Target, a TPM domain-containing protein from Gammaproteobacteria: MKRLLAILLSMLLPPASTAQQPAWETDPTETEVGIHVIPNFGDDPVIHSPDIDEAAVRSALQSVDWVNGFHQVVVVLSPGTSMEVGGSLDPEHGLSAMYRNRREGIAAVTREAPETLGDLEAILLAFIEPGDGWQQVQAFNFHYGVR

Starting design, a 92-residue minibinder: MSSKIFRFKYFISPRRLLGYDENSGEKKEEPIEPREKPYVIFIFIFFLLDENANVLREDIEVLSSPPDAIEKDKERIEEIYREALEAAKAQA

Folding the sequences together gives this model.
Amino acid sequence: MKRLLAILLSMLLPPASTAQQPAWETDPTETEVGIHVIPNFGDDPVIHSPDIDEAAVRSALQSVDWVNGFHQVVVVLSPGTSMEVGGSLDPEHGLSAMYRNRREGIAAVTREAPETLGDLEAILLAFIEPGDGWQQVQAFNFHYGVR
Amino acid sequence: MSSKIFRFKYFISPRRLLGYDENSGEKKEEPIEPREKPYVIFIFIFFLLDENANVLREDIEVLSSPPDAIEKDKERIEEIYREALEAAKAQA
């Protein structure tokens, strides 16, 4: 009972006003430019490549066991600006992608679940190109004023 | 004096298709589970625990598409939170 109320209150209440560092600023998978692999529900993330190119994107995606567990691949273009794809082909979990721009307070989540690993690859390959062409690969629902 | 950080990332993303060939990711010839309107819920959980498994800090972020999907799966989100906290405390 009290956990339900605490979760709901944390969704509605602002963070403490102290000079506490935002959690994302200490997370290399949001701050270190490159391609990261995050295995097993967030366990033991590693930088797969400090370089961002098509071959590195494909290599990172190929390194993941998409059938077992729950994993993510994150492309960080600059601190706080990233595209994360992940999940599992197991129907209990499904696939998703999320764009984040922490500095502008923007997040975007895929409007419908991606269906294939090729869908995830297409999102990331479009993301590493200049501009916003990744928004044409898959529909996203945008959230503004988020931290 | 050794604190530990735990991060959990989770999606609730019902799939339209059941069964994949694990070698190719291709669809299997199995019944497609009926699904309602597609939605996605992204859950980020951050815990900072001390050596005695006391929670020093927690940050929880829940994002969804559409925005009302959180209300549709509130009980499942709460279960995910509870399981994540139990897992973090077991590792601390």
């Amino acid at each position: 009972m009290k956990r339900l109320l605490a979760i709901l209150l944390s969704m509605l209440l602002p963070p403490a006003s102290t000079a506490q560092q935002p959690a994302w600023e200490t997370d290399p998978t949001e701050t270190e430019v490159g391609i990261h692999v995050i295995p097993n529900f967030g366990d033991d993330p590693v930088i797969h490549s400090p370089d961002i190119d098509e071959a590195a994107v494909r290599s990172a995606l190929q390194s993941v066991d998409w059938v077992n567990g729950f994993h993510q691949v994150v492309v960080v273009l600059s601190p706080g600006t990233s595209m994360e794809v992940g999940g599992s082909l197991d129907p209990e979990h499904g696939l998703s992608a999320m764009y984040r721009n922490r500095r502008e307070g923007i997040a975007a989540v895929t409007r419908e679940a991606p269906e294939t690993l090729g869908d995830l690859e297409a999102i990331l390959l479009a993301f590493i190109e200049p501009g916003d062409g990744w928004q044409q690969v898959q529909a996203f629902n945008f959230h503004y004023g988020v931290r | 004096m050794s604190s530990k950080i735990f991060r959990f990332k989770y999606f609730i993303s019902p799939r339209r298709l059941l069964g994949y060939d694990e070698n190719s990711g291709e669809k299997k010839e199995e019944p497609i589970e009926p699904r309602e309107k597609p939605y996605v819920i992204f859950i980020f959980i951050f815990f900072l625990l001390d050596e005695n498994a006391n929670v020093l800090r927690e940050d929880i972020e829940v994002l969804s598409s559409p925005p009302d999907a959180i209300e549709k799966d509130k009980e499942r989100i709460e279960e995910i939170y509870r399981e994540a906290l139990e897992a973090a405390k077991a590792q601390a």

Every structure and every effect on binding described here was predicted by computation, not measured.

## Variant 1: K9→L and S64→K

With K9→L in the binder's first strand and S64→K in its fifth, the design ranked worse than the start. Neither sequence could be placed reliably on the target, so contacts offered no explanation. The starting design remained the current lead.

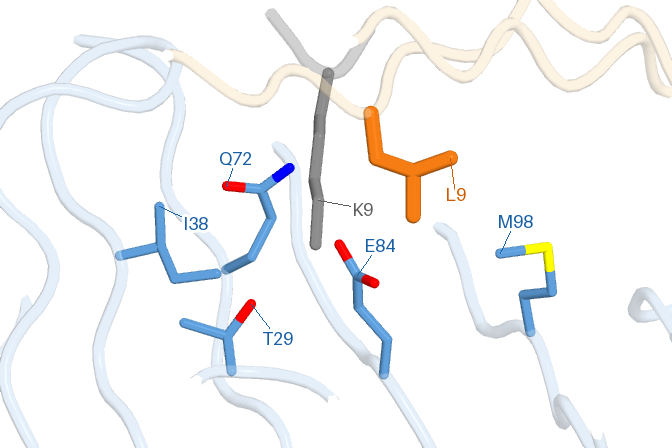
Close-up of K9→L near target T29, I38, Q72, E84 and M98, with the old side chain gray, the new one orange and target residues blue. Only one of the repeated predictions is pictured each time, with dashes for its possible hydrogen bonds; the text goes by what most predictions agree on, which may be fewer bonds.

## Variant 2: R7→N and R35→K

R7→N in the first strand, together with R35→K in a loop, underperformed in silico. One mutation removed a positive charge and the other preserved one, but with the binding mode still uncertain, neither could be blamed. Both were dropped.

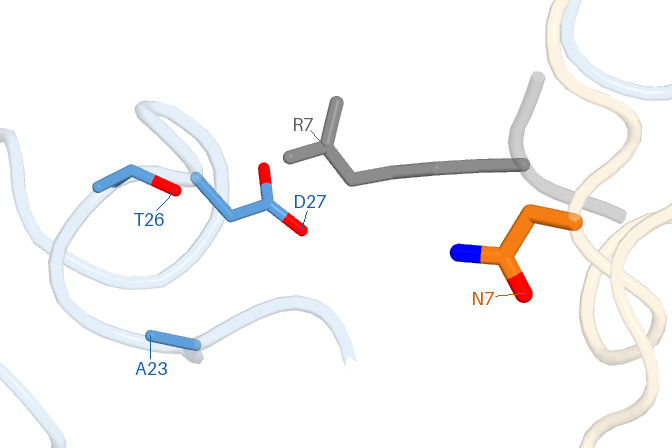
R7→N with target A23, T26 and D27.

## Variant 3: F11→Y and E22→Y

The pair F11→Y and E22→Y gave a far better predicted binder, which became the current lead. A well-defined complex now emerged, with Y11, on the first strand, resting against target F41 and F70. Y22, in a loop, made no consistent contact. Position 11 was therefore the likelier contributor, offering an aromatic ring to the two phenylalanines and adding a polar tip, although the mutations were not tested separately.

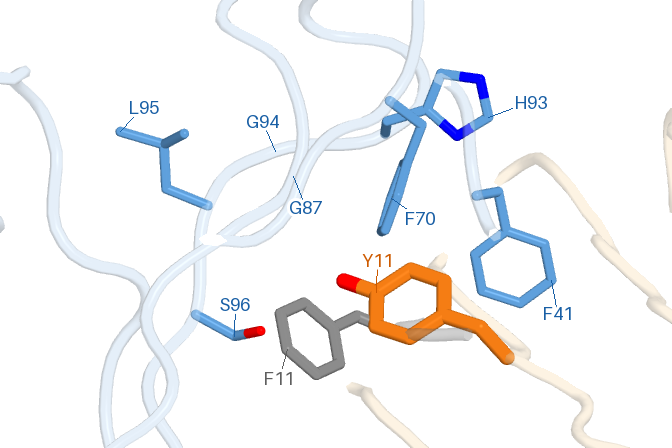
F11→Y among target F41, F70, G87 and H93 through S96.

## Variant 4: Y20→M and P66→S

Combining Y20→M in the second strand with P66→S in a loop made the design rank far worse, and it was discarded. Y20 had lain against target F41 and G42, whereas M20 found no lasting partner. Residue 66 only grazed target N141 either way. The binder shifted: K9 and Y11 left target F41 and engaged target E84. Losing the flat ring at position 20 may have loosened the hold on F41, though removing the proline could also have mattered.

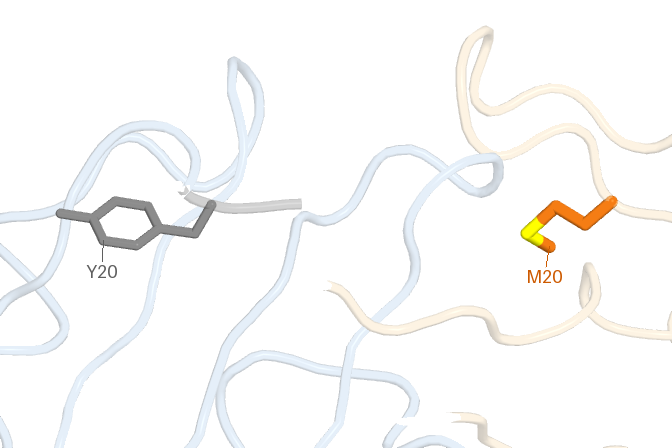
Y20→M, with the old binder laid onto the new pose and no target residue close enough to draw.

## Variant 5: Y20→H

Y20→H alone was a far poorer predicted binder than the current lead. Where tyrosine had covered target F41 and G42, the histidine variant had no reliable placement at all. A smaller, more polar ring was evidently insufficient in this background, and Y20 stayed.

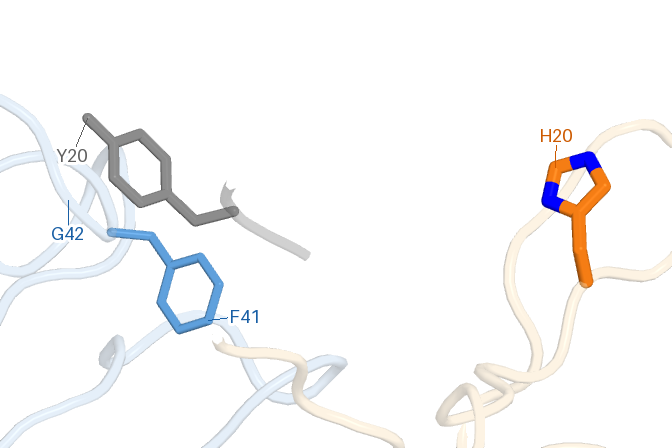
Y20→H by target F41 and G42, with the variant laid onto the earlier design's pose.

## Variant 6: F44→M

The fourth-strand mutation F44→M ranked worse and was not kept. F44 had pressed against target M98 and R100; methionine lost M98 and merely brushed R100. Elsewhere, binder R7 traded a hydrogen bond with target T26 for a salt bridge with D27. The broad, rigid ring probably covered this part of the target's sheet better than a flexible chain could.

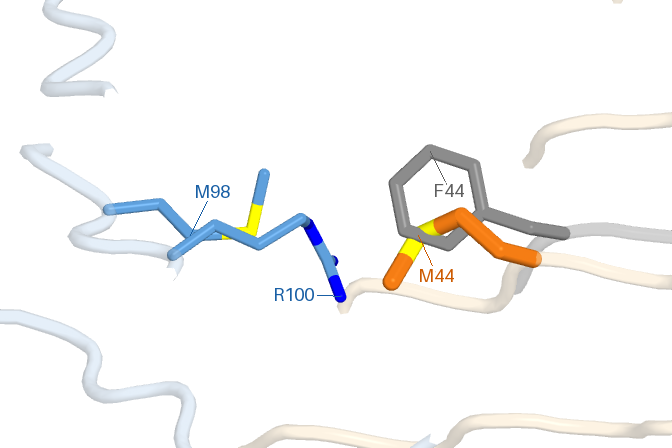
F44→M beside target M98 and R100.

## Variant 7: L18→Y

With L18→Y in the second strand, the design underperformed in silico, so leucine was retained. Both residues contacted target F41, F70 and H93, and tyrosine even added a hydrogen bond to H93. However, binder S13 lost its contact with that histidine, and binder E29 its hydrogen bond to it. The larger ring may have crowded a site that leucine already filled.

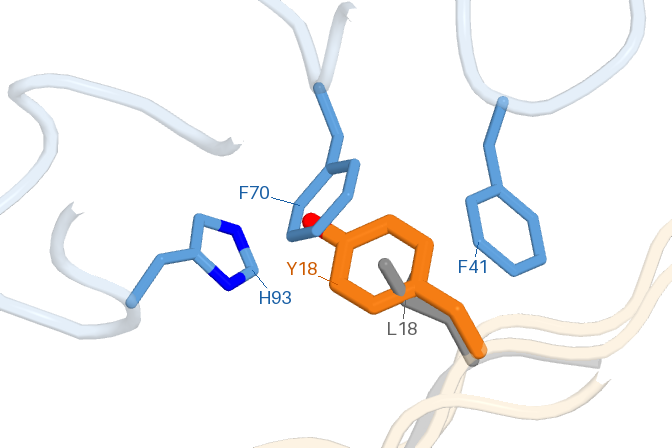
L18→Y with target F41, F70 and H93.

## Variant 8: R57→Q and E61→K

Two fifth-strand mutations, R57→Q and E61→K, produced a far poorer predicted binder and were set aside. R57 had touched target Q20 and hydrogen-bonded to the backbone of Q21, while Q57 lay against A19. E61 had formed salt bridges with target R100 and R102, whereas K61 contacted V146 and R147. Reversing the charge beside those arginines was a plausible cause, but its cost could not be separated from that of losing R57.

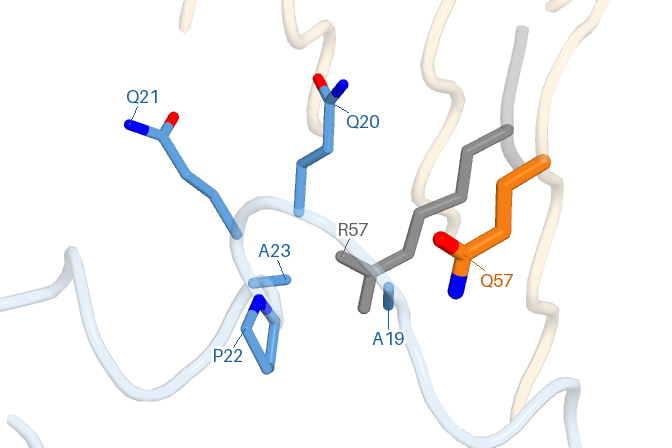
R57→Q alongside target A19 through A23.

## Variant 9: R15→A and R57→K

The variant carrying R15→A in a loop and R57→K ranked far worse, leaving the current lead unchanged. A15 still touched target E92 and gained a backbone-to-backbone hydrogen bond with it. K57 contacted target T18 in place of Q20 and Q21. The binder moved, separating its K9 from target F41 and its F44 from target R100. Either arginine could have mattered: the first offered charge near a glutamate, the second a hydrogen bond that lysine did not reproduce.

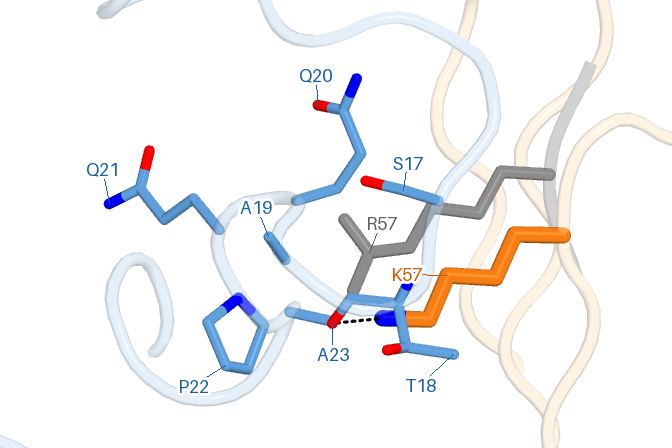
R57→K alongside target S17 through A23.

## Variant 10: Y11→F and K74→R

Y11→F, paired with K74→R in the helix, underperformed by a wide margin in silico and was rejected. In the shifted complex, F11 sat against target S96 rather than F41 and F70. Residue 74 had no persistent contact before or after. This supported the inference that position 11 benefited from a polar tip, although K74→R was a confounder.

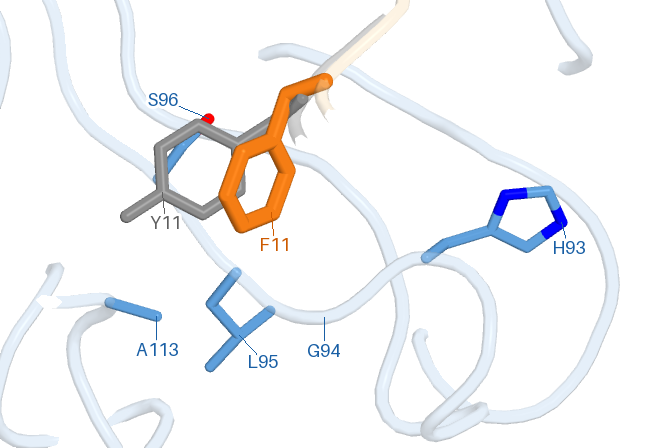
Y11→F near target H93 through S96 and A113, with the old binder laid onto the new pose.

## Variant 11: Y20→H and P66→D

Together, Y20→H and P66→D ranked better and became the current lead. H20 preserved tyrosine's contacts with target F41 and G42 and added a hydrogen bond to the F41 backbone. D66, like proline, only skimmed target N141. Its neighbor S65 exchanged a hydrogen bond to the backbone of target R111 for packing against that residue, and binder F44 lost touch with target R100.

Since Y20→H alone had fared far worse on the same parent, P66→D made the difference in the histidine background. Its own contacts did not explain why, and it was never tested alone.

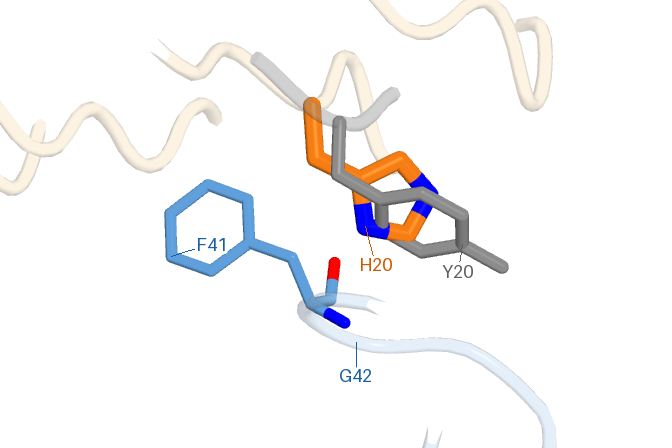
Y20→H against target F41 and G42.

## Variant 12: I5→A and F46→I

Introducing I5→A in the first strand and F46→I in the fourth left the ranking about the same, and neither was adopted. I5 had only grazed target Q20, and alanine made no regular contact. F46 had rested on target A23, which isoleucine scarcely reached. Bulk at this edge of the interface seemed to contribute little.

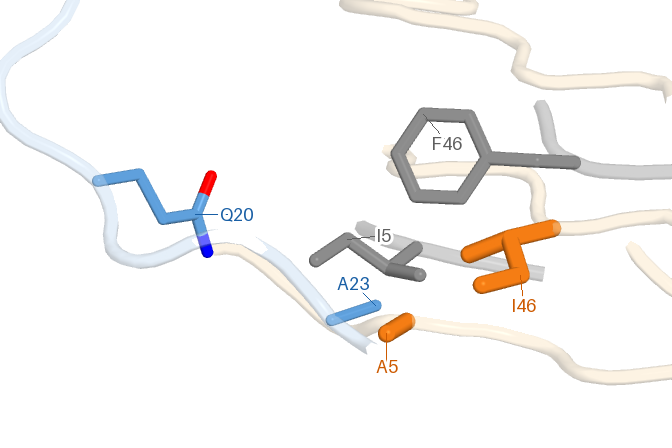
F46→I and I5→A with target Q20 and A23.

## Variant 13: Y10→N and P67→H

Y10→N in the first strand and P67→H in a loop yielded a far poorer predicted binder, which was not pursued. Y10 had lightly touched target F41, and P67 had sat against target N141; the variant could not be positioned with confidence. Such modest contacts hardly explained the loss. Either residue may have helped maintain the binder's own shape.

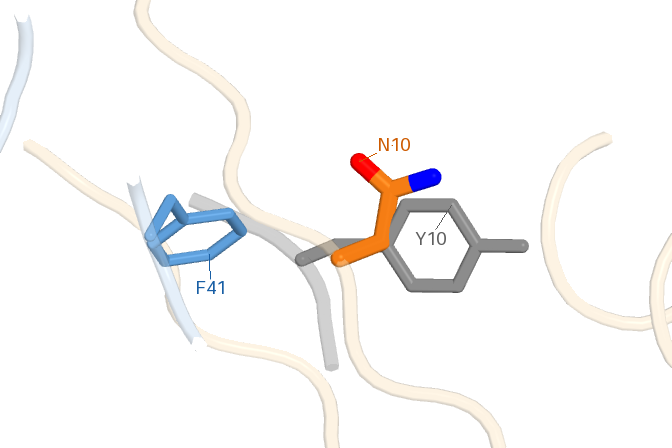
Y10→N near target F41, with the variant laid onto the earlier design's pose.

## Variant 14: L63→I

On its own, the fifth-strand mutation L63→I ranked far worse, so L63 stayed. Leucine had nestled among target M98, A107 and H143. Isoleucine kept the latter two but exchanged M98 for V109, and a new salt bridge between binder K9 and target E84 did not compensate. The isomers are similarly hydrophobic, so shape was the likely issue: branching next to the backbone appeared to cost the reach to M98.

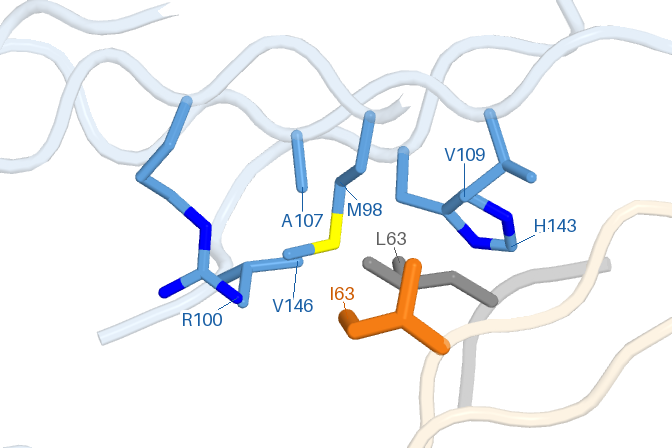
L63→I among target M98, R100, A107, V109, H143 and V146.

## Variant 15: H20→Q

H20→Q fell far below the current lead in the ranking and was discarded. Histidine had covered target F41 and G42 and hydrogen-bonded to the F41 backbone, but glutamine held no stable contact. As the binder shifted, K9 and Y11 lost target F41, and L63 lost target M98. Glutamine can also form hydrogen bonds, so this result, like the methionine variant, suggested that a ring mattered here.

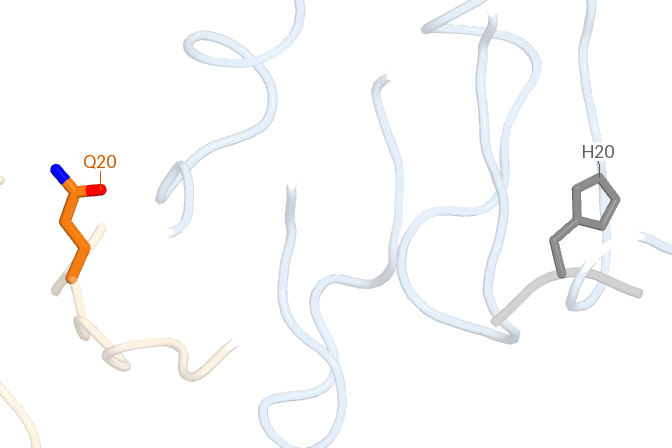
H20→Q, with the old binder laid onto the new pose and no target residue near enough to show.

## Variant 16: I5→K and S65→A

With I5→K and the loop mutation S65→A, the design was a far poorer predicted binder, and neither was carried forward. Residue 5 remained marginal, brushing target T26 instead of Q20. A65 kept serine's contact with target R111 and added packing and a backbone hydrogen bond to N141. Yet the binder slid, again pulling K9 and Y11 off target F41 and L63 off target M98. Those losses probably outweighed the local gains, whichever mutation triggered them.

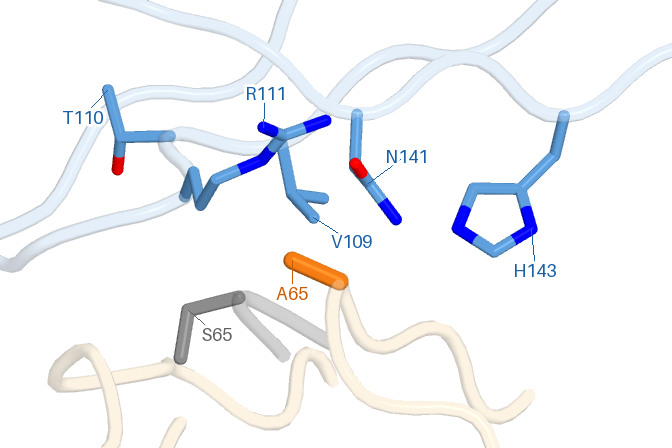
S65→A with target V109, T110, R111, N141 and H143.

## Variant 17: E61→Q and D66→S

E61→Q combined with D66→S underperformed heavily in silico, and the current lead stood. Q61 replaced the salt bridges to target R100 and R102 with hydrogen bonds and also reached target V146 and R147. S66 grazed target N141 as aspartate had. In the altered pose, H20 lost its hydrogen bond to target F41 and L63 lost target M98. Neutral glutamine was plausibly a weaker partner for the arginines, but the variant also removed the aspartate that had rescued H20.

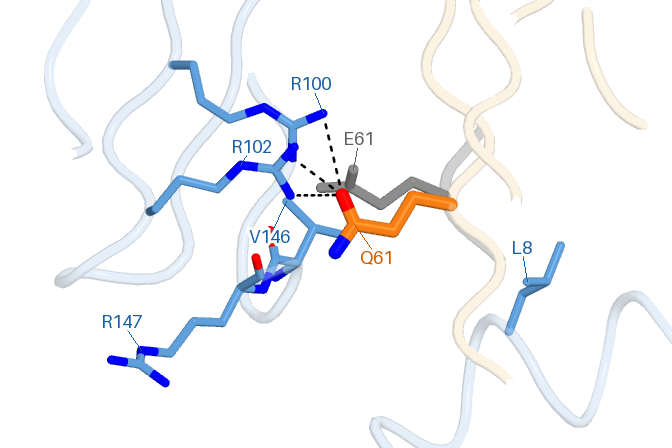
E61→Q with target L8, R100, R102, V146 and R147.

## Variant 18: Y11→R

The single mutation Y11→R outperformed the current lead in silico and replaced it. Arginine retained tyrosine's contacts with target F41 and F70 while adding hydrogen bonds to target S96 and the H93 backbone. Binder K9 gained a hydrogen bond to target Q72 and H20 one to the target G42 backbone, although S13 lost its bond to the target E92 backbone. Arginine's long stem apparently stood in for the ring, while its tip reached polar partners that tyrosine had left unused.

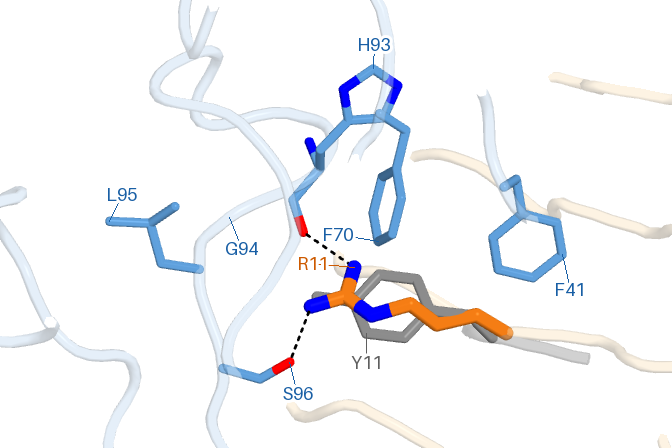
Y11→R among target F41, F70 and H93 through S96.

## Variant 19: E29→S and L48→Q

E29→S in the third strand and L48→Q in the fourth ranked about level with the current lead and were not kept. Serine gave up glutamate's packing and hydrogen bond with target H93, while binder L18 gained contact with that histidine, perhaps compensating. Residue 48 only skimmed target Q20 in either form. Neither original side chain appeared essential.

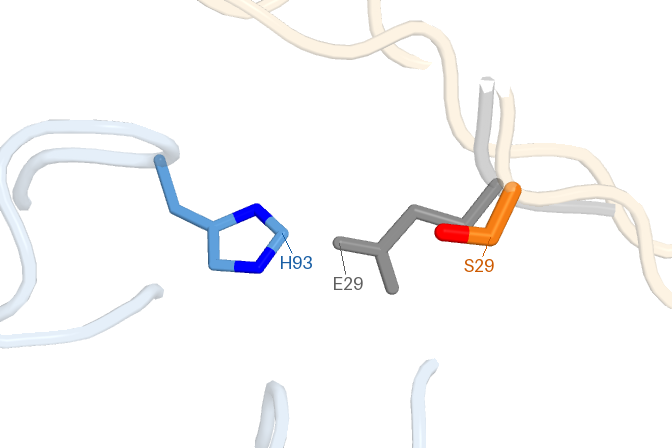
E29→S beside target H93.

## The final design

Variant 18 was the best overall and ranked far better than the start, with a confidently modelled interface. It differed from the starting design by F11→R, Y20→H, E22→Y and P66→D.

Final sequence: MSSKIFRFKYRISPRRLLGHDYNSGEKKEEPIEPREKPYVIFIFIFFLLDENANVLREDIEVLSSDPDAIEKDKERIEEIYREALEAAKAQA

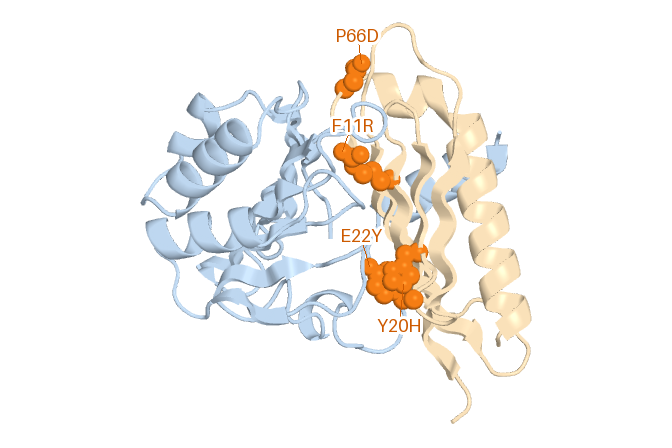
The whole final complex, with the target pale blue, the binder pale orange and side chains that differ from the start as orange spheres.

## What the target wants

The predictions favored holding two patches at once. The first comprised the target loops bearing F41, G42, F70 and H93. There, binder position 11 did best with arginine, which combined packing with hydrogen bonding, and position 18 preferred leucine to tyrosine. Position 20 favored a ring, with histidine succeeding only in the company of D66.

The second patch was the target's sheet around M98, A107 and H143. It favored leucine over isoleucine at binder position 63 and phenylalanine over methionine at 44. An acidic residue at 61, facing target R100 and R102, also appeared preferable, as did arginine at 57, though that evidence came from paired mutations. The binder's helix contacted target L4 and I7 in the final model, but its contribution was never isolated. Positions 29, 46 and 48 tolerated the substitutions tried, and position 5 tolerated alanine.

The predictions argued against removing the ring at 20, enlarging 18 or reversing the charge at 61, and above all against changes that drew the binder off target F41 or M98. New contacts elsewhere, including the recurring salt bridge from binder K9 to target E84, never made up for those losses.